# Editing a nanobody against a nucleotidyltransferase domain-containing protein

Our target was a nucleotidyltransferase domain-containing protein from the Patescibacteria group.

Target sequence: MNWDGKIKDIVVKNVDTDFFDVYFFGSRVGGTNSKWSDYDVAVVGKKGQKLSSLARFKIEEELERLKVPYKVDLVDFSRVSDDFKKFALKEAIKWS

Starting nanobody, numbered sequentially along the chain: EVQLQASGGGLVQAGGSLRLSCAASGRDFSRRSMAWFRQAPGKEREFVTAIIAKFGFKSYTDSVKGRFTISRDNAKNTVYLEMNSLKPEDTAVYYCATDREEDSYYIESPEDLDYWGQGTQVTVSS

Here is the predicted structure of the unmutated complex.
Amino acid sequence: MNWDGKIKDIVVKNVDTDFFDVYFFGSRVGGTNSKWSDYDVAVVGKKGQKLSSLARFKIEEELERLKVPYKVDLVDFSRVSDDFKKFALKEAIKWS
Amino acid sequence: EVQLQASGGGLVQAGGSLRLSCAASGRDFSRRSMAWFRQAPGKEREFVTAIIAKFGFKSYTDSVKGRFTISRDNAKNTVYLEMNSLKPEDTAVYYCATDREEDSYYIESPEDLDYWGQGTQVTVSS
Repeated sequence: MNWDGKIKDIVVKNVDTDFFDVYFFGSRVGGTNSKWSDYDVAVVGKKGQKLSSLARFKIEEELERLKVPYKVDLVDFSRVSDDFKKFALKEAIKWS
Repeated sequence: EVQLQASGGGLVQAGGSLRLSCAASGRDFSRRSMAWFRQAPGKEREFVTAIIAKFGFKSYTDSVKGRFTISRDNAKNTVYLEMNSLKPEDTAVYYCATDREEDSYYIESPEDLDYWGQGTQVTVSS
């Protein structure tokens, strides 16, 4: 029952970590979460690249296939502000 | 399906203050990220400020930091923009906007926003 590890493995497997960093952030990292809180996962292009639609689709498909019981928000950090990036990653856990 | 109504614009002298309101129709307002944009004559529409609902995170373009404050009142389905220390360069039509999706993180670029309110004119005289 280690959903953190399973979600990590699904995301990291489908993101090219030569070009992207993957972080786990949000309330579950800070300890303010409820039992059913979302998993917030940051996908950060090392040179600002966008997360491909194919990678997003494969991750979402695997989460569905394995019946992951949580909402997993994959956030493409090439589309967020620098201020939000700093806010979100302040206490984040690097998964990649 | 979401309707937005911006109001509160007007004419004010430099150094003055105004409060803009953006009333939103629809359900689940508390989960809806909201943004303010402005467009001055001859310029492109530019980002001013936003609130990302999921985290209560507020962002501001550099030129308004410390002078403008975004806030929300979920009971009234309304987002506010408090504008203080107004300058002539703040003169613009101000628009509120939101994404089709709830819990959106992508609200600082106009192309990511699906619903736009009517603009309200703010004019700051020198």

Every structure and binding change you will hear about was predicted by computer, not measured.

## Round 1: F55S

We began with F55S in the binder's CDR2, where the phenylalanine nestled against target F25, F84 and F87. After this edit, the binder was predicted to hold on far more loosely than the starting design.

The model could not place the variant with confidence. A small, polar serine probably could not stand in for a ring among those aromatic side chains, so the start remained our working design.

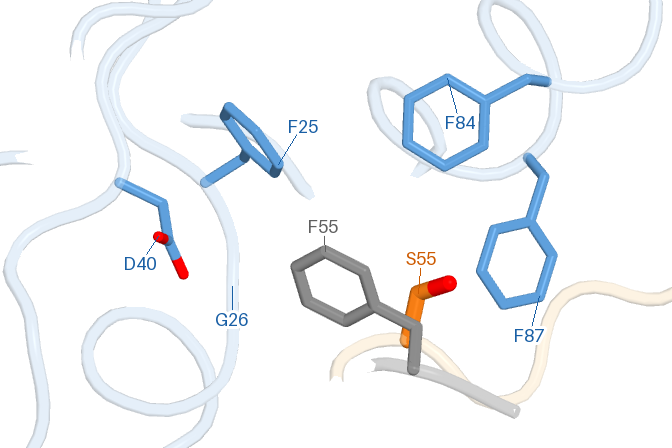
F55S near target F25, F84 and F87, with the old side chain gray, the new one orange and target residues blue. The close-ups each come from a single predicted structure, whose polar contacts are dashed; the discussion ignores those that don't recur across predictions.

## Round 2: I52P+K54T+F57K+Y105F

In CDR2, I52 touched target F84, K54 formed salt bridges with target D38, D40 and D73, and F57 lay against target D83, F84 and F87. In CDR3, Y105 hydrogen-bonded to target D40 and D73 and touched V75 and F84. For I52P+K54T+F57K+Y105F, predicted affinity fell steeply.

No reliable pose emerged, and the set was dropped. Losing charge pairing and hydrophobic contact together may have been too much, but we could not blame any one edit.

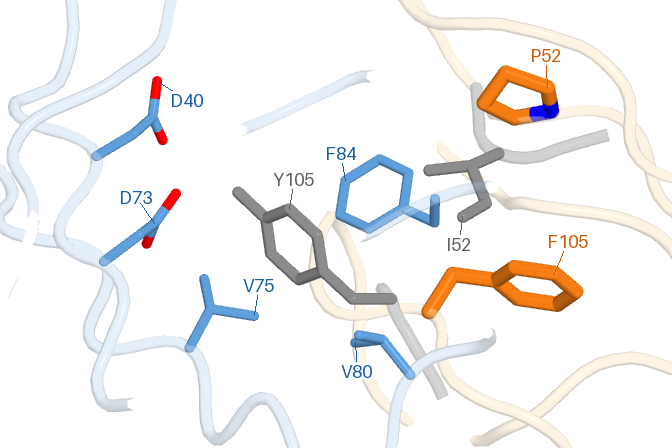
Y105F and I52P, laid onto the earlier pose, with target D40, D73, V75 and F84.

## Round 3: K54N

K54N changed only the lysine that reached the target's acidic cluster of D38, D40 and D73. With asparagine there, the binder was expected to bind more loosely.

N54 merely grazed target D38 and D73, and the salt bridges were gone. The cluster apparently favored a long, positively charged partner, and K54 stayed.

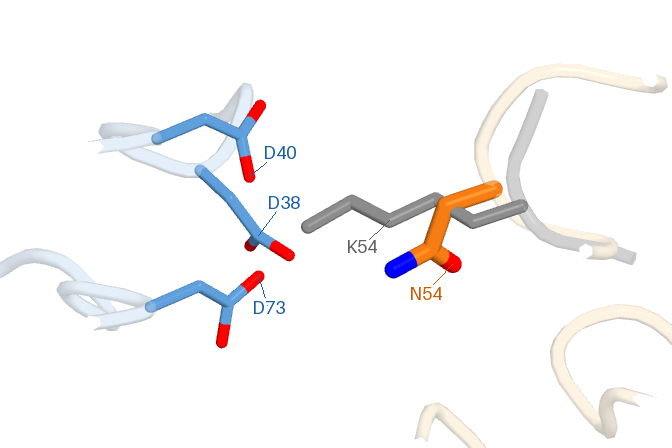
K54N beside target D38, D40 and D73.

## Round 4: I52A+F57V+Y105W+E108I

Binder I52, F57 and Y105 all touched target F84, while E108 in CDR3 hydrogen-bonded to target S81. After I52A+F57V+Y105W+E108I, the modelled hold was looser than the working design's.

A52 made no lasting contact, and V57 kept target F84 and F87 but lost D83. W105 met target V75, V80 and F84 without the tyrosine's hydrogen bonds, and I108 rested on target V80 and S81. Shrinking the CDR2 side chains may have outweighed any gains, though neighboring contacts changed too. We kept none of these edits.

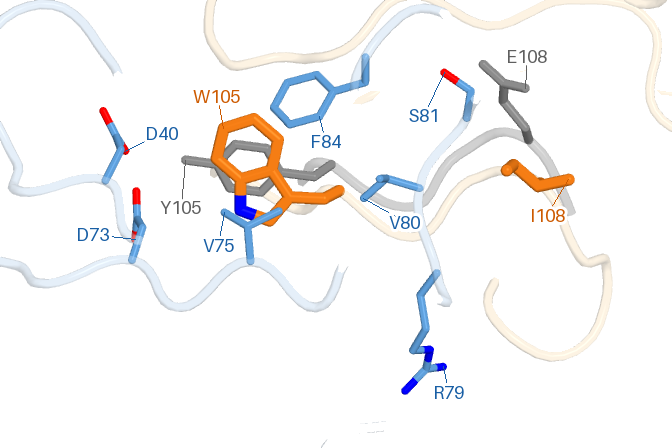
Y105W and E108I with target D40, D73, V75, V80, S81 and F84.

## Round 5: F55W+Y105K+Y106P+E108K

This round revisited binder F55 in the aromatic patch, Y105 over target V75 and F84, and E108 at target S81. It also changed Y106, which lay along target V75, D76, R79 and V80 and hydrogen-bonded to the D76 backbone. For F55W+Y105K+Y106P+E108K, computed affinity fell.

The pose shifted. W55 kept the aromatic contacts and hydrogen-bonded to target D40, while K108 bonded to the target's R79 backbone. But K105 had no stable partner, and P106 touched only target V80. Losing both CDR3 rings was a plausible cause, and the working design stood.

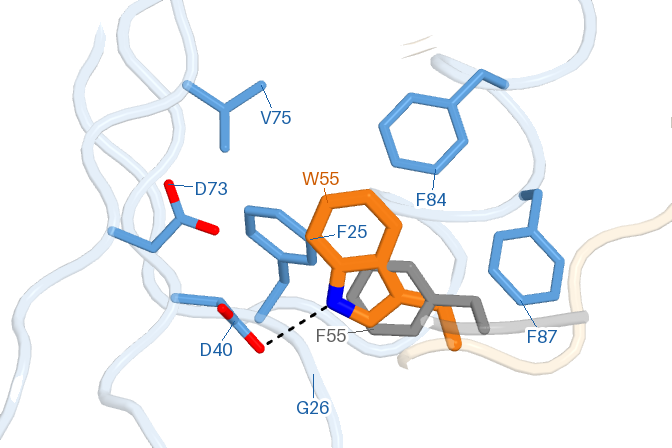
F55W among target F25, D40, V75, F84 and F87.

## Round 6: Y105F

On its own, Y105F removed just the hydroxyl that bonded to target D40 and D73. With this edit in place, the binder was predicted to bind about as before.

F105 still touched target V75 and F84 and now leaned on D73. The ring, it seemed, mattered more than its hydrogen bonds. With no gain, we stayed with tyrosine.

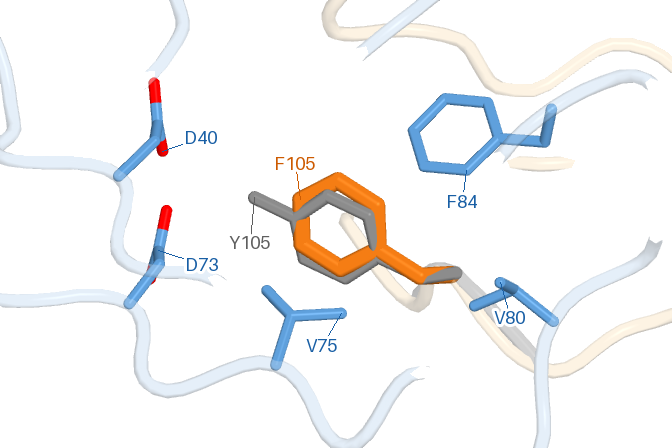
Y105F with target D40, D73, V75 and F84.

## Round 7: R31Q+F55K+F57N+Y106H

R31, in CDR1, sat near the like charge of target K71. Binder F55 and F57 covered target F84 and F87, and Y106 lay along target V75, D76, R79 and V80. After R31Q+F55K+F57N+Y106H, the predicted grip was much weaker.

The model found no convincing placement, and we moved on without the set. Any relief of repulsion was probably swamped by putting polar side chains where hydrophobic rings had been.

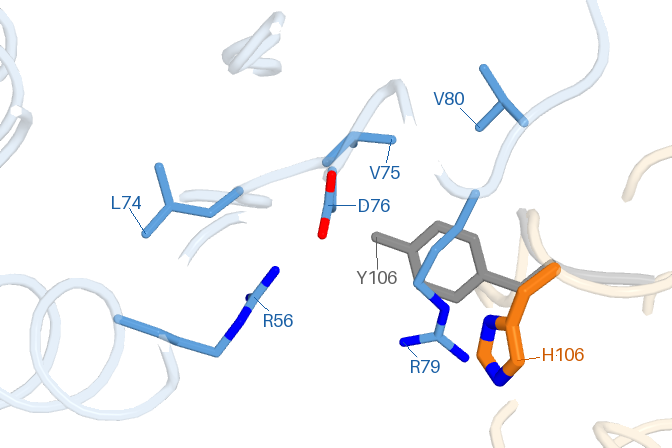
Y106H, laid onto the earlier pose, with target V75, D76, R79 and V80.

## Round 8: E108F

E108F replaced the CDR3 glutamate that hydrogen-bonded to target S81. For this variant, predicted affinity rose sharply, and it became the working design.

F108 settled against target V80 and S81. Binder S59 gained hydrogen bonds to target S81 and D83, and the backbone of framework residue Y60 bonded to target D83. Binder K65 lost its salt bridge to target D83, while binder R31 and D103 both parted from target K71. The ring probably covered this target loop better than a charged side chain had, and may have helped seat CDR2.

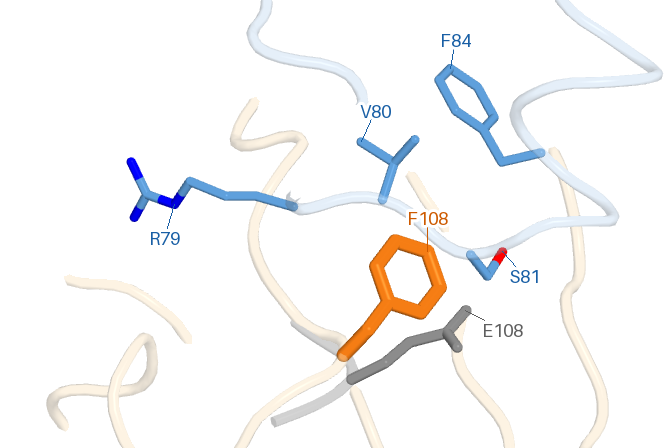
E108F with target R79, V80, S81 and F84.

## Round 9: K54M+F55W+F57V+D112R

Binder K54 paired with the acidic cluster, F55 and F57 sat on the aromatic patch, and D112 in CDR3 formed a salt bridge with target R79. Once K54M+F55W+F57V+D112R was made, the binder was expected to bind far more loosely.

There was no trustworthy pose to inspect. Methionine could not form salt bridges, and arginine might have repelled target R79, but the causes could not be separated. The set was discarded.

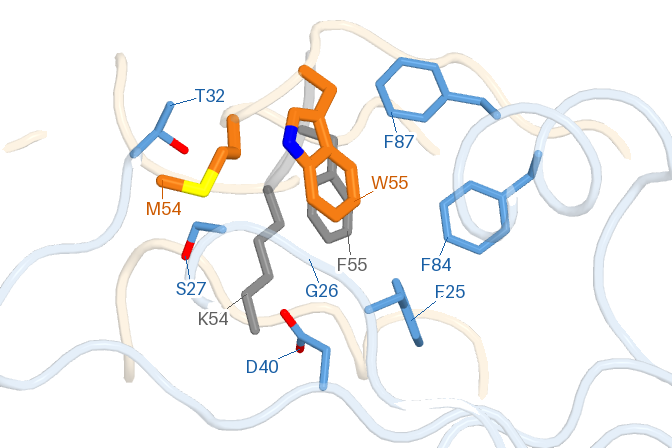
F55W and K54M with target F25, G26, D40, F84 and F87.

## Round 10: F55Y

F55Y added a hydroxyl to the ring that now touched target F25, G26, F84 and F87. Afterward, the binder was predicted to hold on about as tightly as the working design.

Y55 kept those contacts and hydrogen-bonded to target D40. Perhaps the new bond only repaid the cost of taking the hydroxyl out of water. F55 stayed.

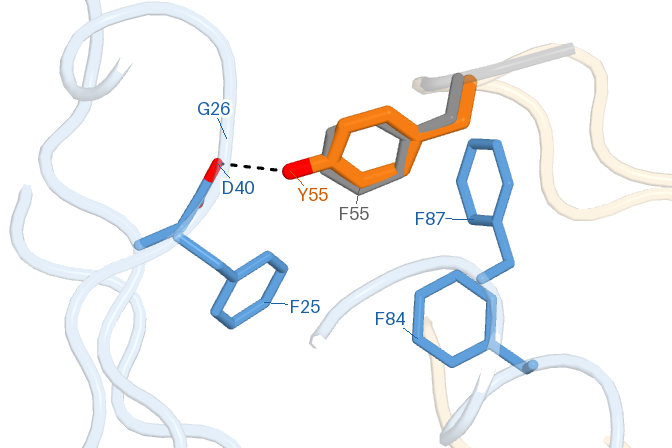
F55Y with target F25, G26, D40, F84 and F87.

## Round 11: S109Y

S109Y enlarged a CDR3 residue that had no persistent contact with the target. For this variant, modelled affinity stayed level.

Y109 reached target R79, but a contact at the rim of the interface apparently added little. We did not carry it forward.

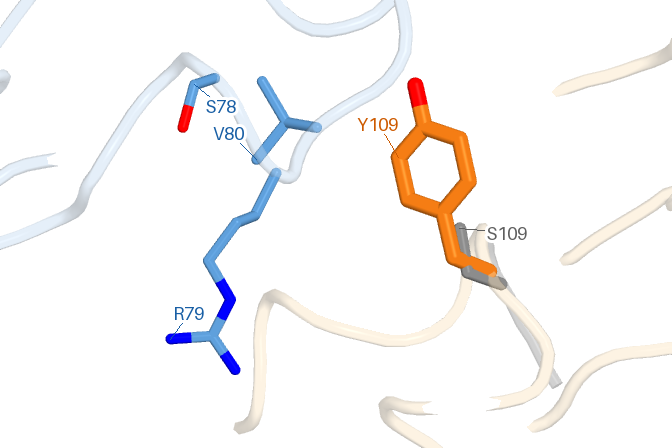
S109Y near target S78, R79 and V80.

## Round 12: I52E

I52E put an acid in place of the CDR2 isoleucine touching target F84. With glutamate there, predicted binding loosened.

E52 still touched target F84, but binder S59 and Y60 lost their hydrogen bonds to target D83, whose salt bridge with binder K65 returned. A charge against that hydrophobic ring probably unsettled the region, so I52 remained.

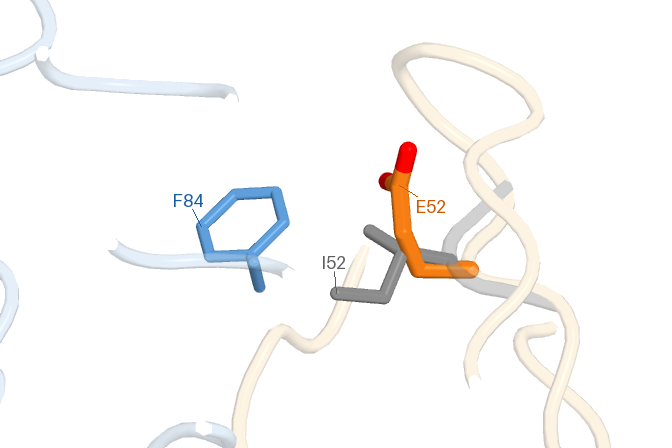
I52E beside target F84.

## Round 13: Y106F

Y106F took the hydroxyl from the tyrosine that lay along target V75, D76, R79 and V80 and bonded to the D76 backbone. After this edit, the computed hold was looser.

F106 kept the other contacts but lost target D76 altogether. Compare that with round 6: neighboring tyrosines had lost the same atom, yet only here did it seem to matter, probably because it anchored the ring to the target's strand. Y106 stayed.

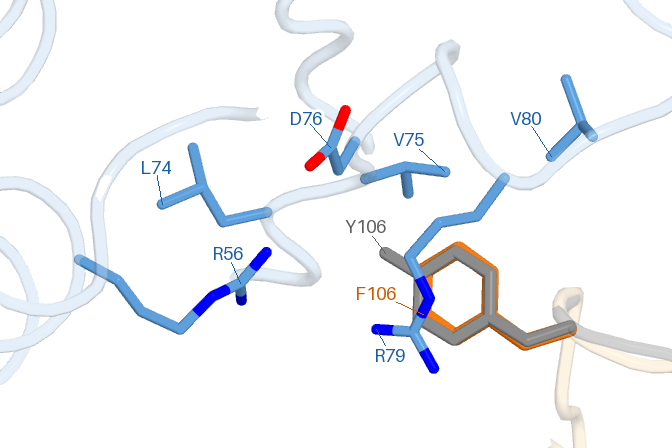
Y106F with target V75, D76, R79 and V80.

## Round 14: F55Y+D103N+Y105F+I107P

Binder F55 sat in the aromatic patch, while Y105 bonded to target D40 and touched D73, V75 and F84. D103 and I107, both in CDR3, had no regular target partners. For F55Y+D103N+Y105F+I107P, predicted affinity rose, giving us a new working design.

Y55 now supplied a hydrogen bond to target D40, and F105 kept the tyrosine's other contacts. N103 and P107 made no lasting contact. F55Y and Y105F had each been neutral alone, so the gain may have come from pairing them, from removing a negative charge, or from proline stiffening the loop.

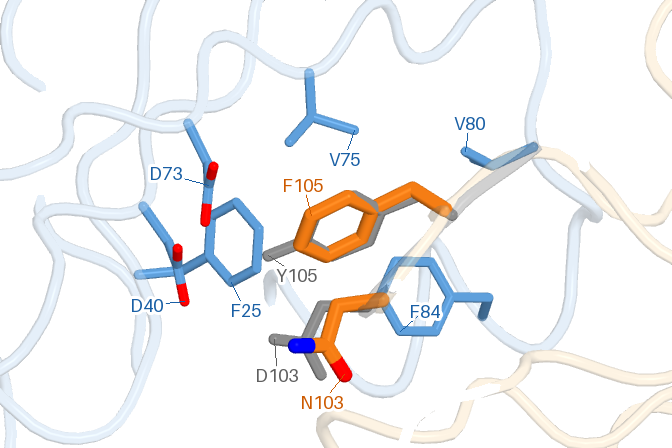
Y105F and D103N with target D40, D73, V75 and F84.

## Round 15: P107A

P107A replaced the new CDR3 proline, which had no steady partner on the target. With alanine in its place, the binder was expected to bind more loosely.

A107 had no partner either, so contacts did not explain the result. Proline may have held the loop in a shape that presented binder Y106 and F108 well, and we kept it.

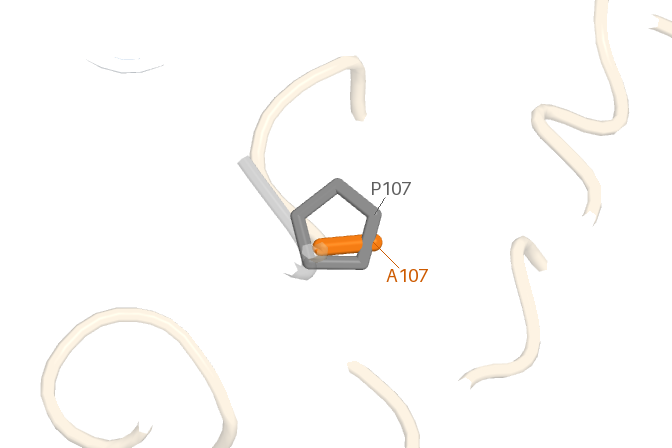
P107A, with no target residue near enough to be drawn.

## Round 16: S59D

S59D changed the CDR2 serine that hydrogen-bonded to target S81 and D83. After this edit, the binder was predicted to hold on far more loosely, and the working design stood.

D59 kept the bond to target S81 but brought its negative charge close to target D83. Binder K65 regained its salt bridge there, while binder Y106 lost target V75 and its bond to the D76 backbone. Repulsion probably disturbed the fit well beyond the edited site.

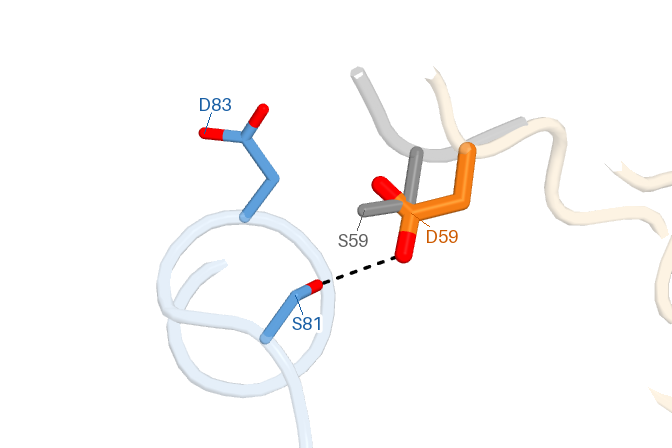
S59D beside target S81 and D83.

## What this target wants from a binder

The best design came from round 14 and carried F55Y+D103N+Y105F+I107P+E108F. It had a confidently modelled interface and was predicted to bind far more tightly than the start.

Final nanobody: EVQLQASGGGLVQAGGSLRLSCAASGRDFSRRSMAWFRQAPGKEREFVTAIIAKYGFKSYTDSVKGRFTISRDNAKNTVYLEMNSLKPEDTAVYYCATDREENSFYPFSPEDLDYWGQGTQVTVSS

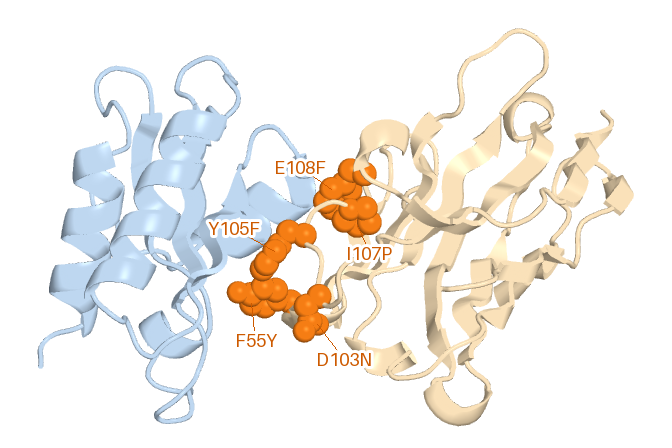
The final complex, with the target pale blue, the binder pale orange and side chains that differ from the start as orange spheres.

So what did the predictions favor? They favored hydrophobic cover for the target's F25, F84 and F87, supplied by phenylalanine or tyrosine at binder positions 55 and 105, together with I52 and F57. Phenylalanine at binder position 108, against target V80 and S81, gave the largest improvement. Proline beat alanine next door at 107, perhaps by shaping the loop.

Around that core, they favored specific polar partners: binder K54 for the acidic cluster, Y106 with its hydroxyl for the target's D76 backbone, and a small, neutral S59 for target S81 and D83. The binder's Y60 backbone and D112 also engaged target D83 and R79, though neither position was tested alone.

They argued against acids at binder positions 52 and 59, against a small polar residue at 55, and against giving up the charge at 54 or the hydroxyl at 106. And as Y55 and Y109 showed, an extra contact did not by itself raise predicted affinity.